The nanobody covers a mostly helical surface, where hydrophobic side chains lie among charged ones, on a RelE/ParE family toxin from a type II toxin-antitoxin system of Bacteroidota. All structures and binding outcomes here are computer predictions, not measurements.

Target sequence: MEVRFRNIYLEKLFQGIEIKKKPLYSEETVIGFKKAIIKIAMADNSVQLRKLKSLHFEALKGNRQGQYSIRVNKKYRLIFTFEQTQIVISEVVMIEELSNHYK

Starting nanobody: EVQLVESGGGLVQAGGSLRLSCVASGIDIGNDFLAWYRQPPGNERDWVATIHEDKGLYADSVKGRFTVSRDNAKNTLYLQMNSLEPEDTATYYCWDFDKKIWGQGTLVTVSS

Computed backbone of the complex, before any changes:
């Protein structure tokens, strides 16, 4: 699937371009981020992406309705949307910042 | 004892070809997501290609010129590089996304 980035910082991070500011994410998180992007890009469609159980694909709810997430590592998830045939990557957020679990 | 070892780098004229190998030892690459990265002199490591199962994915700069493949019986990842350009000059590293290990690198120099 074709992948775009809403955020230039994330695009540069994926490409390995030097970012002069203090890094926002650890080396482990950057590796997980790159792996997640590559897994999305290699999937033929969203059905195939959902079958990759290690990704923990979720449709988000509430104020993030229409957004989706997959696992980056134990602490972070990758947030994206579907735009026709493209996936638009928007954020990497800590799991505790997601409000998709309610009681 | 667990390692990835690249080989096949060297000096080549522009337009030439090289085949890089990455042999795994102490681990089994199985169906891992395996990749090639490269680090041009004075620059960061850039993604080149990834293979999983029979499907390869390539950076735009190498599409149509490079082919990633693997031989699980030999526990080896390959990168066939054709139509080499001076901009392809870099140290090439193999990477296993699932086991999170790098190879030591092999230098490729493309002269004009």
């Amino acid at each position: 699937m074709e992948v775009r980035f809403r955020n230039i910082y994330l695009e540069k991070l994926f490409q390995g371009i030097e970012i002069k500011k203090k890094p926002l994410y650890s080396e482990e998180t950057v590796i997980g981020f790159k792996k997640a992007i590559i897994k999305i890009a290699m999937a033929d469609n969203s059905v195939q992406l959902r079958k990759l159980k290690s990704l923990h694909f979720e449709a988000l709810k509430g104020n993030r309705q229409g957004q989706y997430s997959i696992r980056v590592n134990k602490k972070y998830r990758l947030i994206f949307t579907f735009e026709q045939t493209q996936i638009v990557i928007s954020e990497v957020v800590m799991i505790e910042e997601l409000s998709n679990h309610y009681k | 004892e667990v390692q990835l070892v690249e080989s096949g780098g060297g000096l080549v004229q522009a337009g030439g070809s090289l085949r890089l190998s990455c042999v795994a030892s102490g681990i089994d690459i199985g169906n891992d997501f395996l990749a090639w990265y490269r680090q041009p002199p004075g620059n960061e490591r850039d993604w080149v290609a990834t293979i999983h199962e029979d499907k390869g994915l390539y950076a735009d700069s190498v599409k149509g010129r490079f082919t990633v493949s693997r031989d699980n019986a030999k526990n080896t990842l390959y990168l066939q590089m054709n139509s080499l350009e001076p901009e392809d000059t870099a140290t090439y590293y193999c990477w296993d996304f699932d086991k999170k290990i790098w190879g030591q690198g092999t230098l490729v120099t493309v002269s004009s």

Numbering runs sequentially along each chain, without an antibody scheme. Every substitution is in the nanobody, and each candidate is compared with the parent sequence, the best design so far.

## Positions 57 and 98

What does L57Q + D98E do? The pair is predicted to weaken binding. In the parent sequence, CDR2's Leu57 rests on the target's Ala41 and Met42, while CDR3's Asp98 forms a salt bridge with target Lys35. The candidate has no reliable pose, and either the polar glutamine or the longer acid could be responsible.

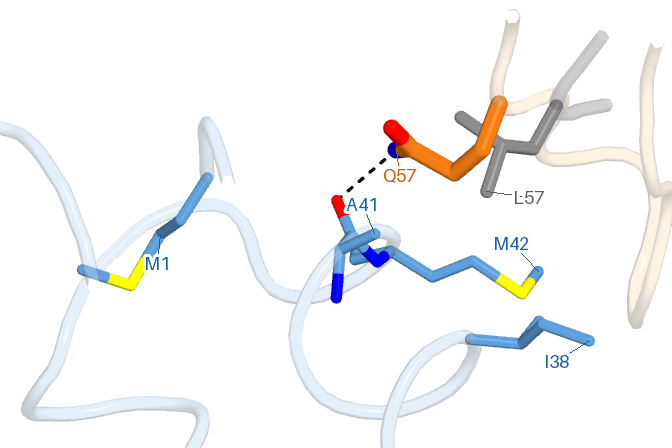
L57Q near target Ile38, Ala41 and Met42, with the old side chain gray, the new one orange and target residues blue. Only one of the repeated predictions is pictured each time, with dashes for its possible hydrogen bonds; some don't hold up in repeat predictions, and the text doesn't count them.

## Position 55

How does K55S fare in CDR2? It is predicted to weaken binding. Lys55 lies against the target's Met42, hydrogen-bonds to its backbone and pairs with Asp44. The new pose is uncertain, but short, uncharged serine probably cannot replace these interactions.

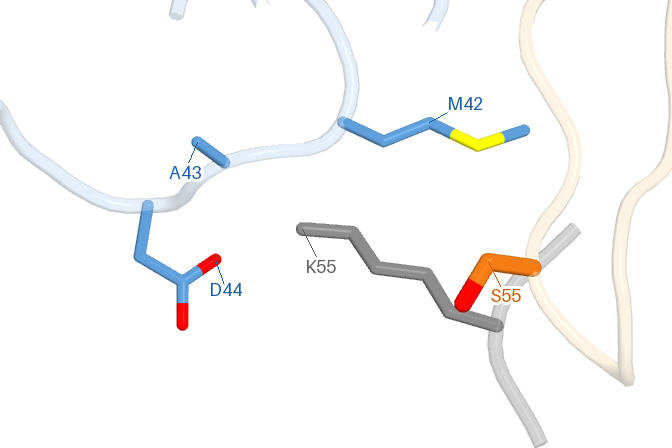
K55S beside target Met42, Ala43 and Asp44.

## Arginine at 33

What happens with F33R in CDR1? Binding is predicted to weaken, and no dependable pose emerges. Phe33 touches the target's Lys39 and Met42, so arginine plausibly trades useful ring packing for repulsion from the lysine.

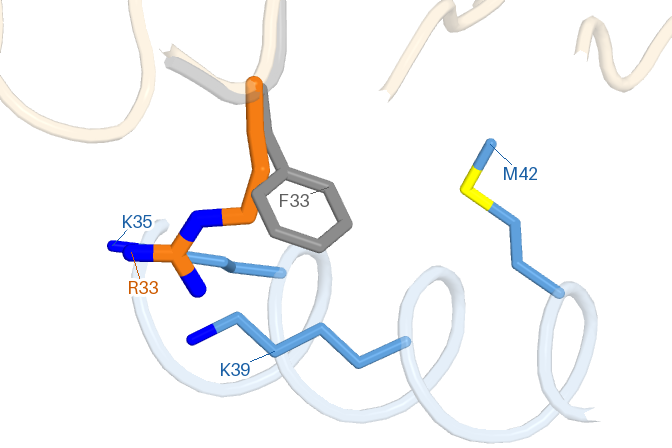
F33R, overlaid on the parent's pose, with target Lys35, Lys39 and Met42.

## Positions 33 and 52

What about F33W + H52L? Together they are predicted to weaken binding. Phe33 and CDR2's His52 both contact target Met42. Tryptophan may crowd it, or leucine may fit worse than a flat ring, but the uncertain pose cannot settle this.

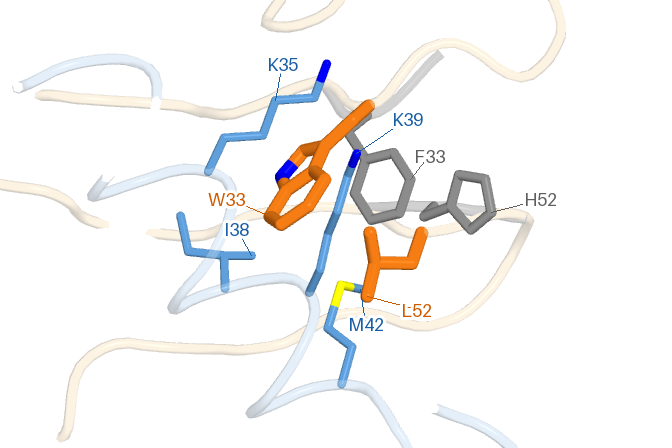
F33W + H52L, overlaid on the parent's pose, with target Lys35, Ile38, Lys39 and Met42.

## Position 100

What does K100L bring to CDR3? Predicted binding stays about the same, so the substitution is not kept. Lys100 only grazes the target's Glu28, whereas leucine leans on Ile31, apparently an even exchange.

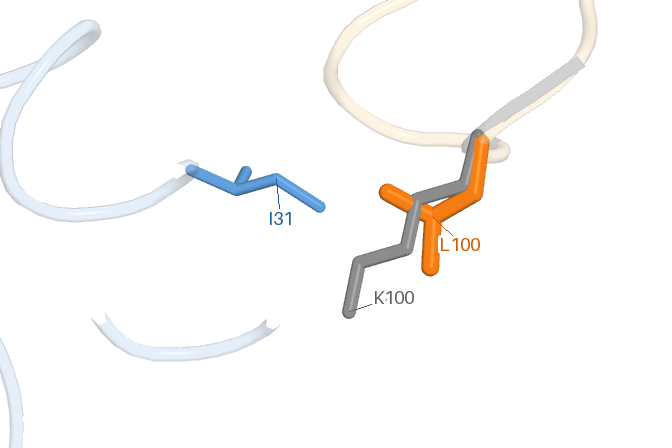
K100L near target Ile31, with the parent overlaid on the new pose.

## Glycine at 97

How does F97G affect CDR3? This candidate is predicted to weaken binding and cannot be placed confidently. Phe97 covers the target's Lys35 and Ile38. Glycine has no side chain to do so and may also loosen the loop.

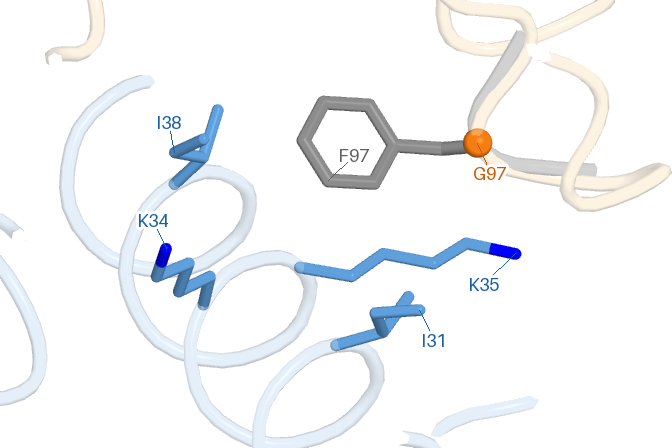
F97G, overlaid on the parent's pose, with target Ile31, Lys34, Lys35 and Ile38.

## Positions 57 and 95

What comes of L57I + W95K? The combination is predicted to weaken binding, leaving the pose in doubt. Isoleucine preserves the hydrophobic character of Leu57, while lysine puts a charge where CDR3's Trp95 meets target Ile31. The latter seems more disruptive, but neither is tested alone.

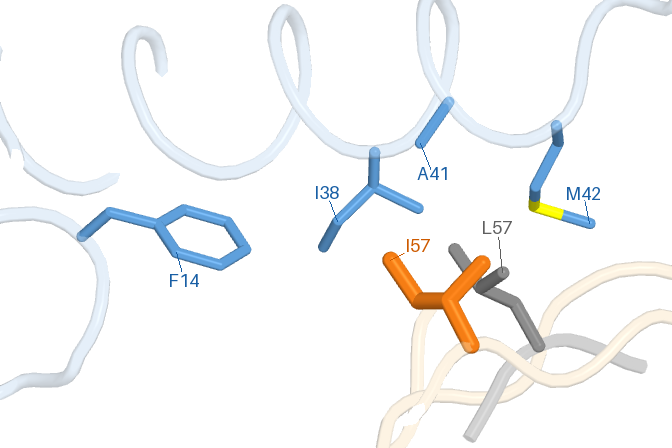
L57I near target Phe14, Ile38, Ala41 and Met42.

## Aspartate at 33

And F33D? It is predicted to weaken binding, with no trustworthy pose. Aspartate could in principle attract the target's Lys39, but that seemingly cannot repay the loss of Phe33's packing against Lys39 and Met42.

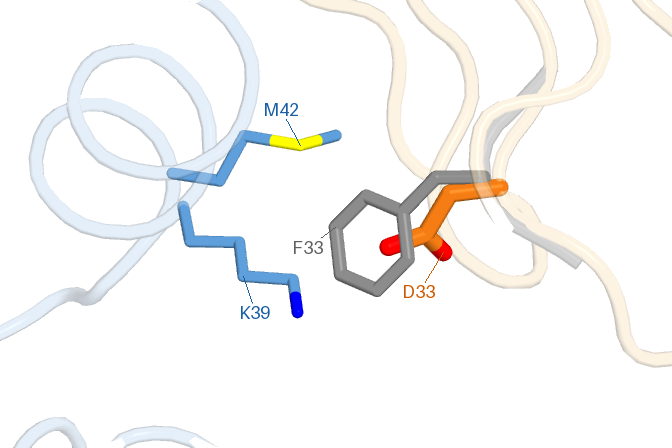
F33D, overlaid on the parent's pose, with target Lys39 and Met42.

## Positions 51 and 97

What does I51W + F97W change? Predicted binding is essentially unchanged, and the parent sequence stays. CDR2's position 51 only skims target Met42 with either residue. Trp97 adds the target's Ile31 and Lys34 to the Lys35 and Ile38 that phenylalanine covers, while framework Glu44 loses its packing on target Glu18. Wider contact need not mean a better fit.

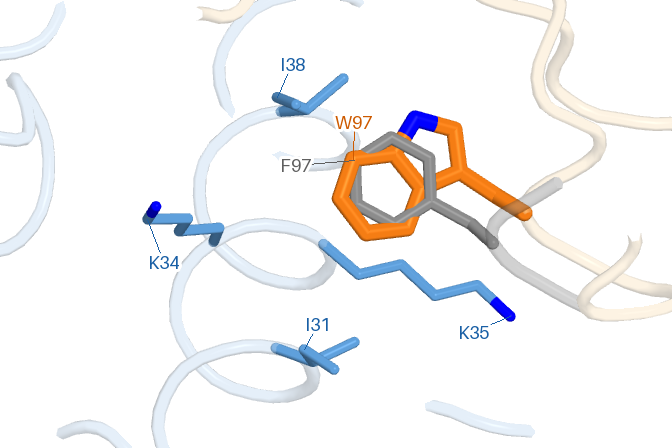
F97W among target Ile31, Lys34, Lys35 and Ile38.

## Valine at 57

How does L57V fare? It is predicted to strengthen binding and enters the parent sequence. Valine keeps leucine's contacts with the target's Ala41 and Met42, and the nanobody's Phe33 now also reaches target Lys35. The smaller hydrophobic side chain may let the surfaces settle together more snugly.

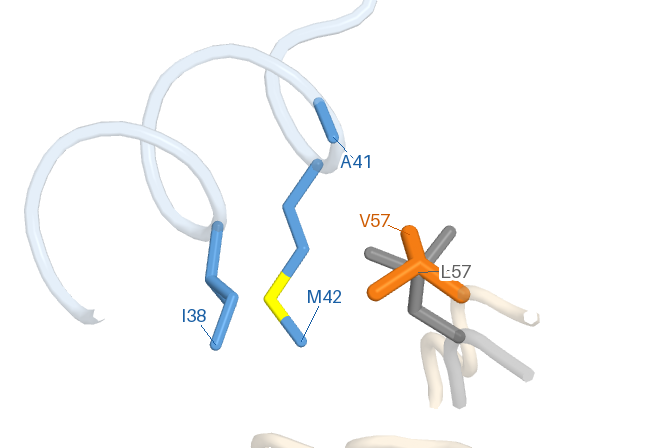
L57V beside target Ile38, Ala41 and Met42.

## Asparagine at 33

What follows from F33N? This substitution is predicted to weaken binding sharply, and the pose becomes unreliable. In this parent, Phe33 spans the target's Lys35, Ile38, Lys39 and Met42. With positive, negative and neutral polar replacements all faring worse, its hydrophobic ring is probably what matters.

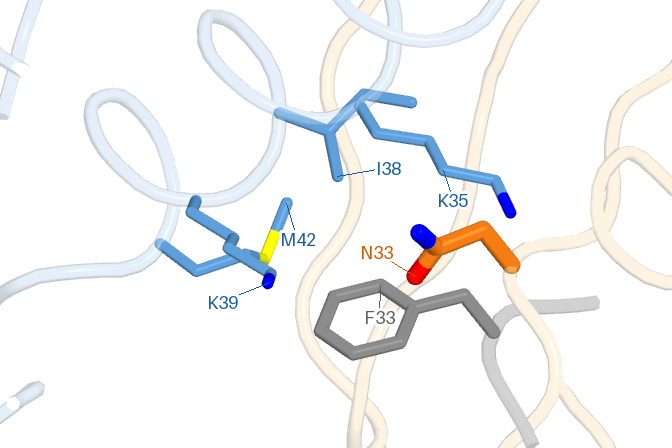
F33N with target Lys35, Ile38, Lys39 and Met42.

## Positions 51 and 100

What is the effect of I51F + K100R? The pair is predicted to strengthen binding, and both are carried forward. Phe51, like isoleucine, scarcely meets target Met42. Lys100 pairs with target Glu28 in this parent, whereas Arg100 pairs with Glu27 and also lies on Ile31, combining charge with packing.

Elsewhere, framework Trp47 gains contact with target Gln15, and framework Glu44 leaves the like-charged target Glu18. The nanobody's Thr50 and Trp95 lose touch with target Met42 and Ile31, respectively. Neither substitution can be credited alone.

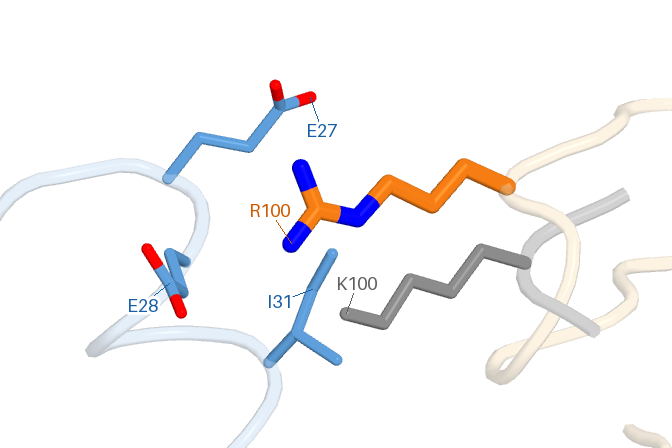
K100R beside target Glu27, Glu28 and Ile31.

## Position 98

What does D98M do? Binding is predicted to weaken greatly, and the candidate has no convincing pose. Uncharged methionine cannot keep Asp98's salt bridge to target Lys35, which suggests that this pairing is an important anchor.

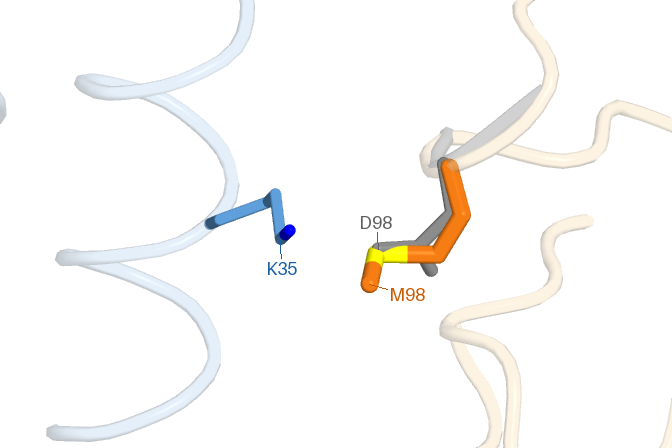
D98M, overlaid on the parent's pose, with target Lys35.

## Position 50

What about T50G in CDR2? It is predicted to weaken binding substantially. Thr50 sits against the target's Ile38, while glycine merely brushes Met42. Removing the side chain probably leaves a gap over the helix.

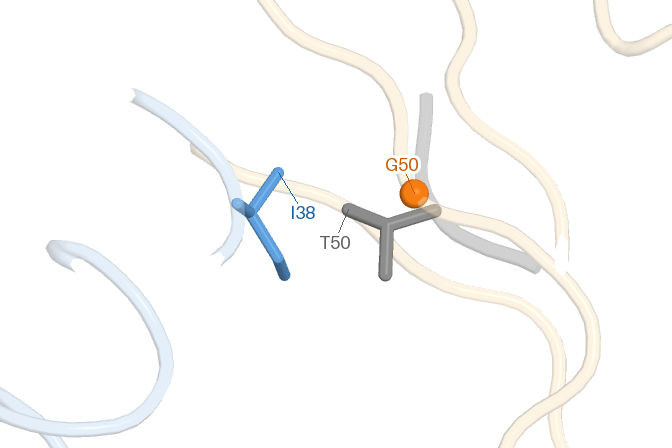
T50G beside target Ile38.

## Position 52

How does H52V turn out? The candidate is predicted to weaken binding by a wide margin. Valine still touches target Met42, as histidine does, and the nanobody's Glu53 joins it there. However, its Lys55 loses the hydrogen bond to Met42's backbone, and its Trp47 parts from target Gln15. Histidine may therefore help hold its neighbors in position.

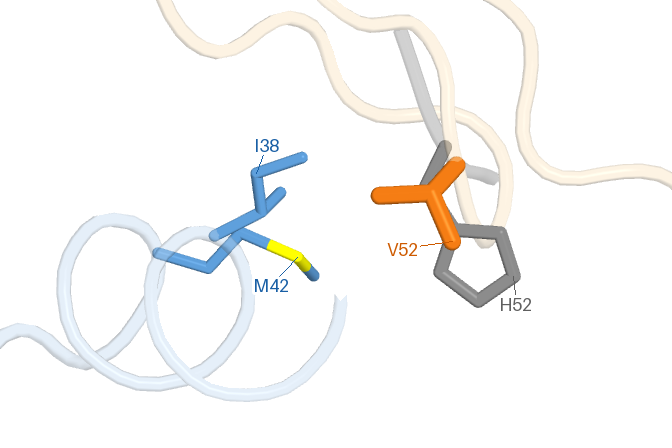
H52V near target Ile38 and Met42.

## Methionine at 97

What happens with F97M? It is predicted to strengthen binding and is kept. Phe97 here covers the target's Lys34, Lys35 and Ile38, while methionine exchanges Ile38 for Ile31. The nanobody's Trp95 gains packing on target Ile31 and Lys34, and framework Tyr37 hydrogen-bonds to that lysine. A flexible chain may supply the packing glycine lacks while leaving neighbors more room than a ring does.

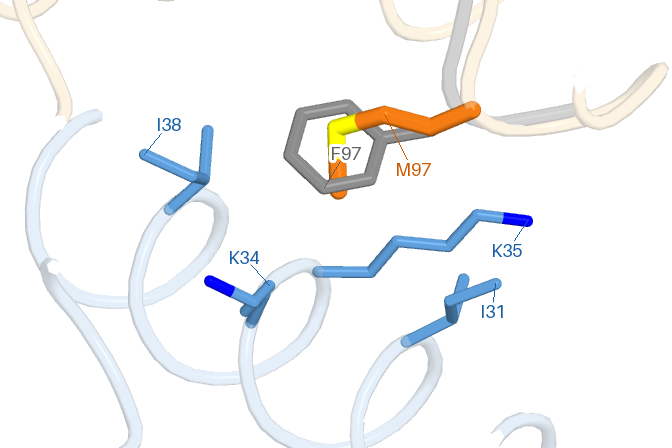
F97M among target Ile31, Lys34, Lys35 and Ile38.

## What the target favors

The best design carries I51F + L57V + F97M + K100R. It has a confidently modelled interface and is predicted to bind far more strongly than the starting nanobody.

Final nanobody: EVQLVESGGGLVQAGGSLRLSCVASGIDIGNDFLAWYRQPPGNERDWVATFHEDKGVYADSVKGRFTVSRDNAKNTLYLQMNSLEPEDTATYYCWDMDKRIWGQGTLVTVSS

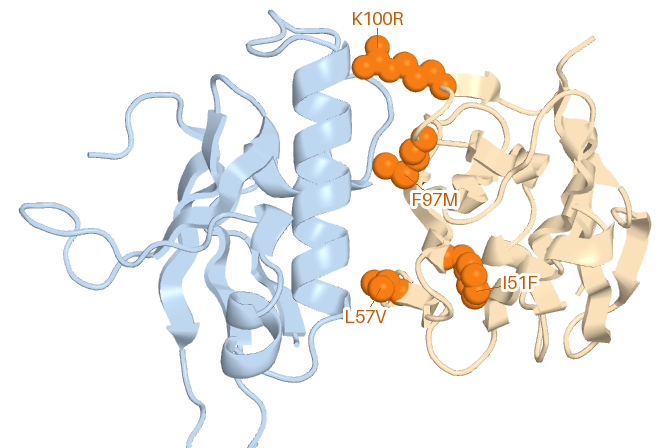
The whole final complex, with the target pale blue, the nanobody pale orange and the substituted side chains as orange spheres.

The predictions favor close packing along the target helix from Ile31 to Met42. On the nanobody, that means a phenylalanine ring at 33, threonine at 50, histidine at 52, compact valine at 57 and flexible methionine at 97, beside Trp95. Framework Tyr37, Arg45, Trp47 and Trp102 extend the interface over the target's Phe14, Gln15 and Ile17, though none is varied here.

Complementary charges accompany this packing: the nanobody's Lys55 meets target Asp44, its Asp98 meets Lys35, and its Arg100 meets Glu27, although arginine's benefit is seen only alongside Phe51. The predictions argue against polar residues at 33, glycine at 50 or 97, valine at 52, and removing the charge at 55 or 98.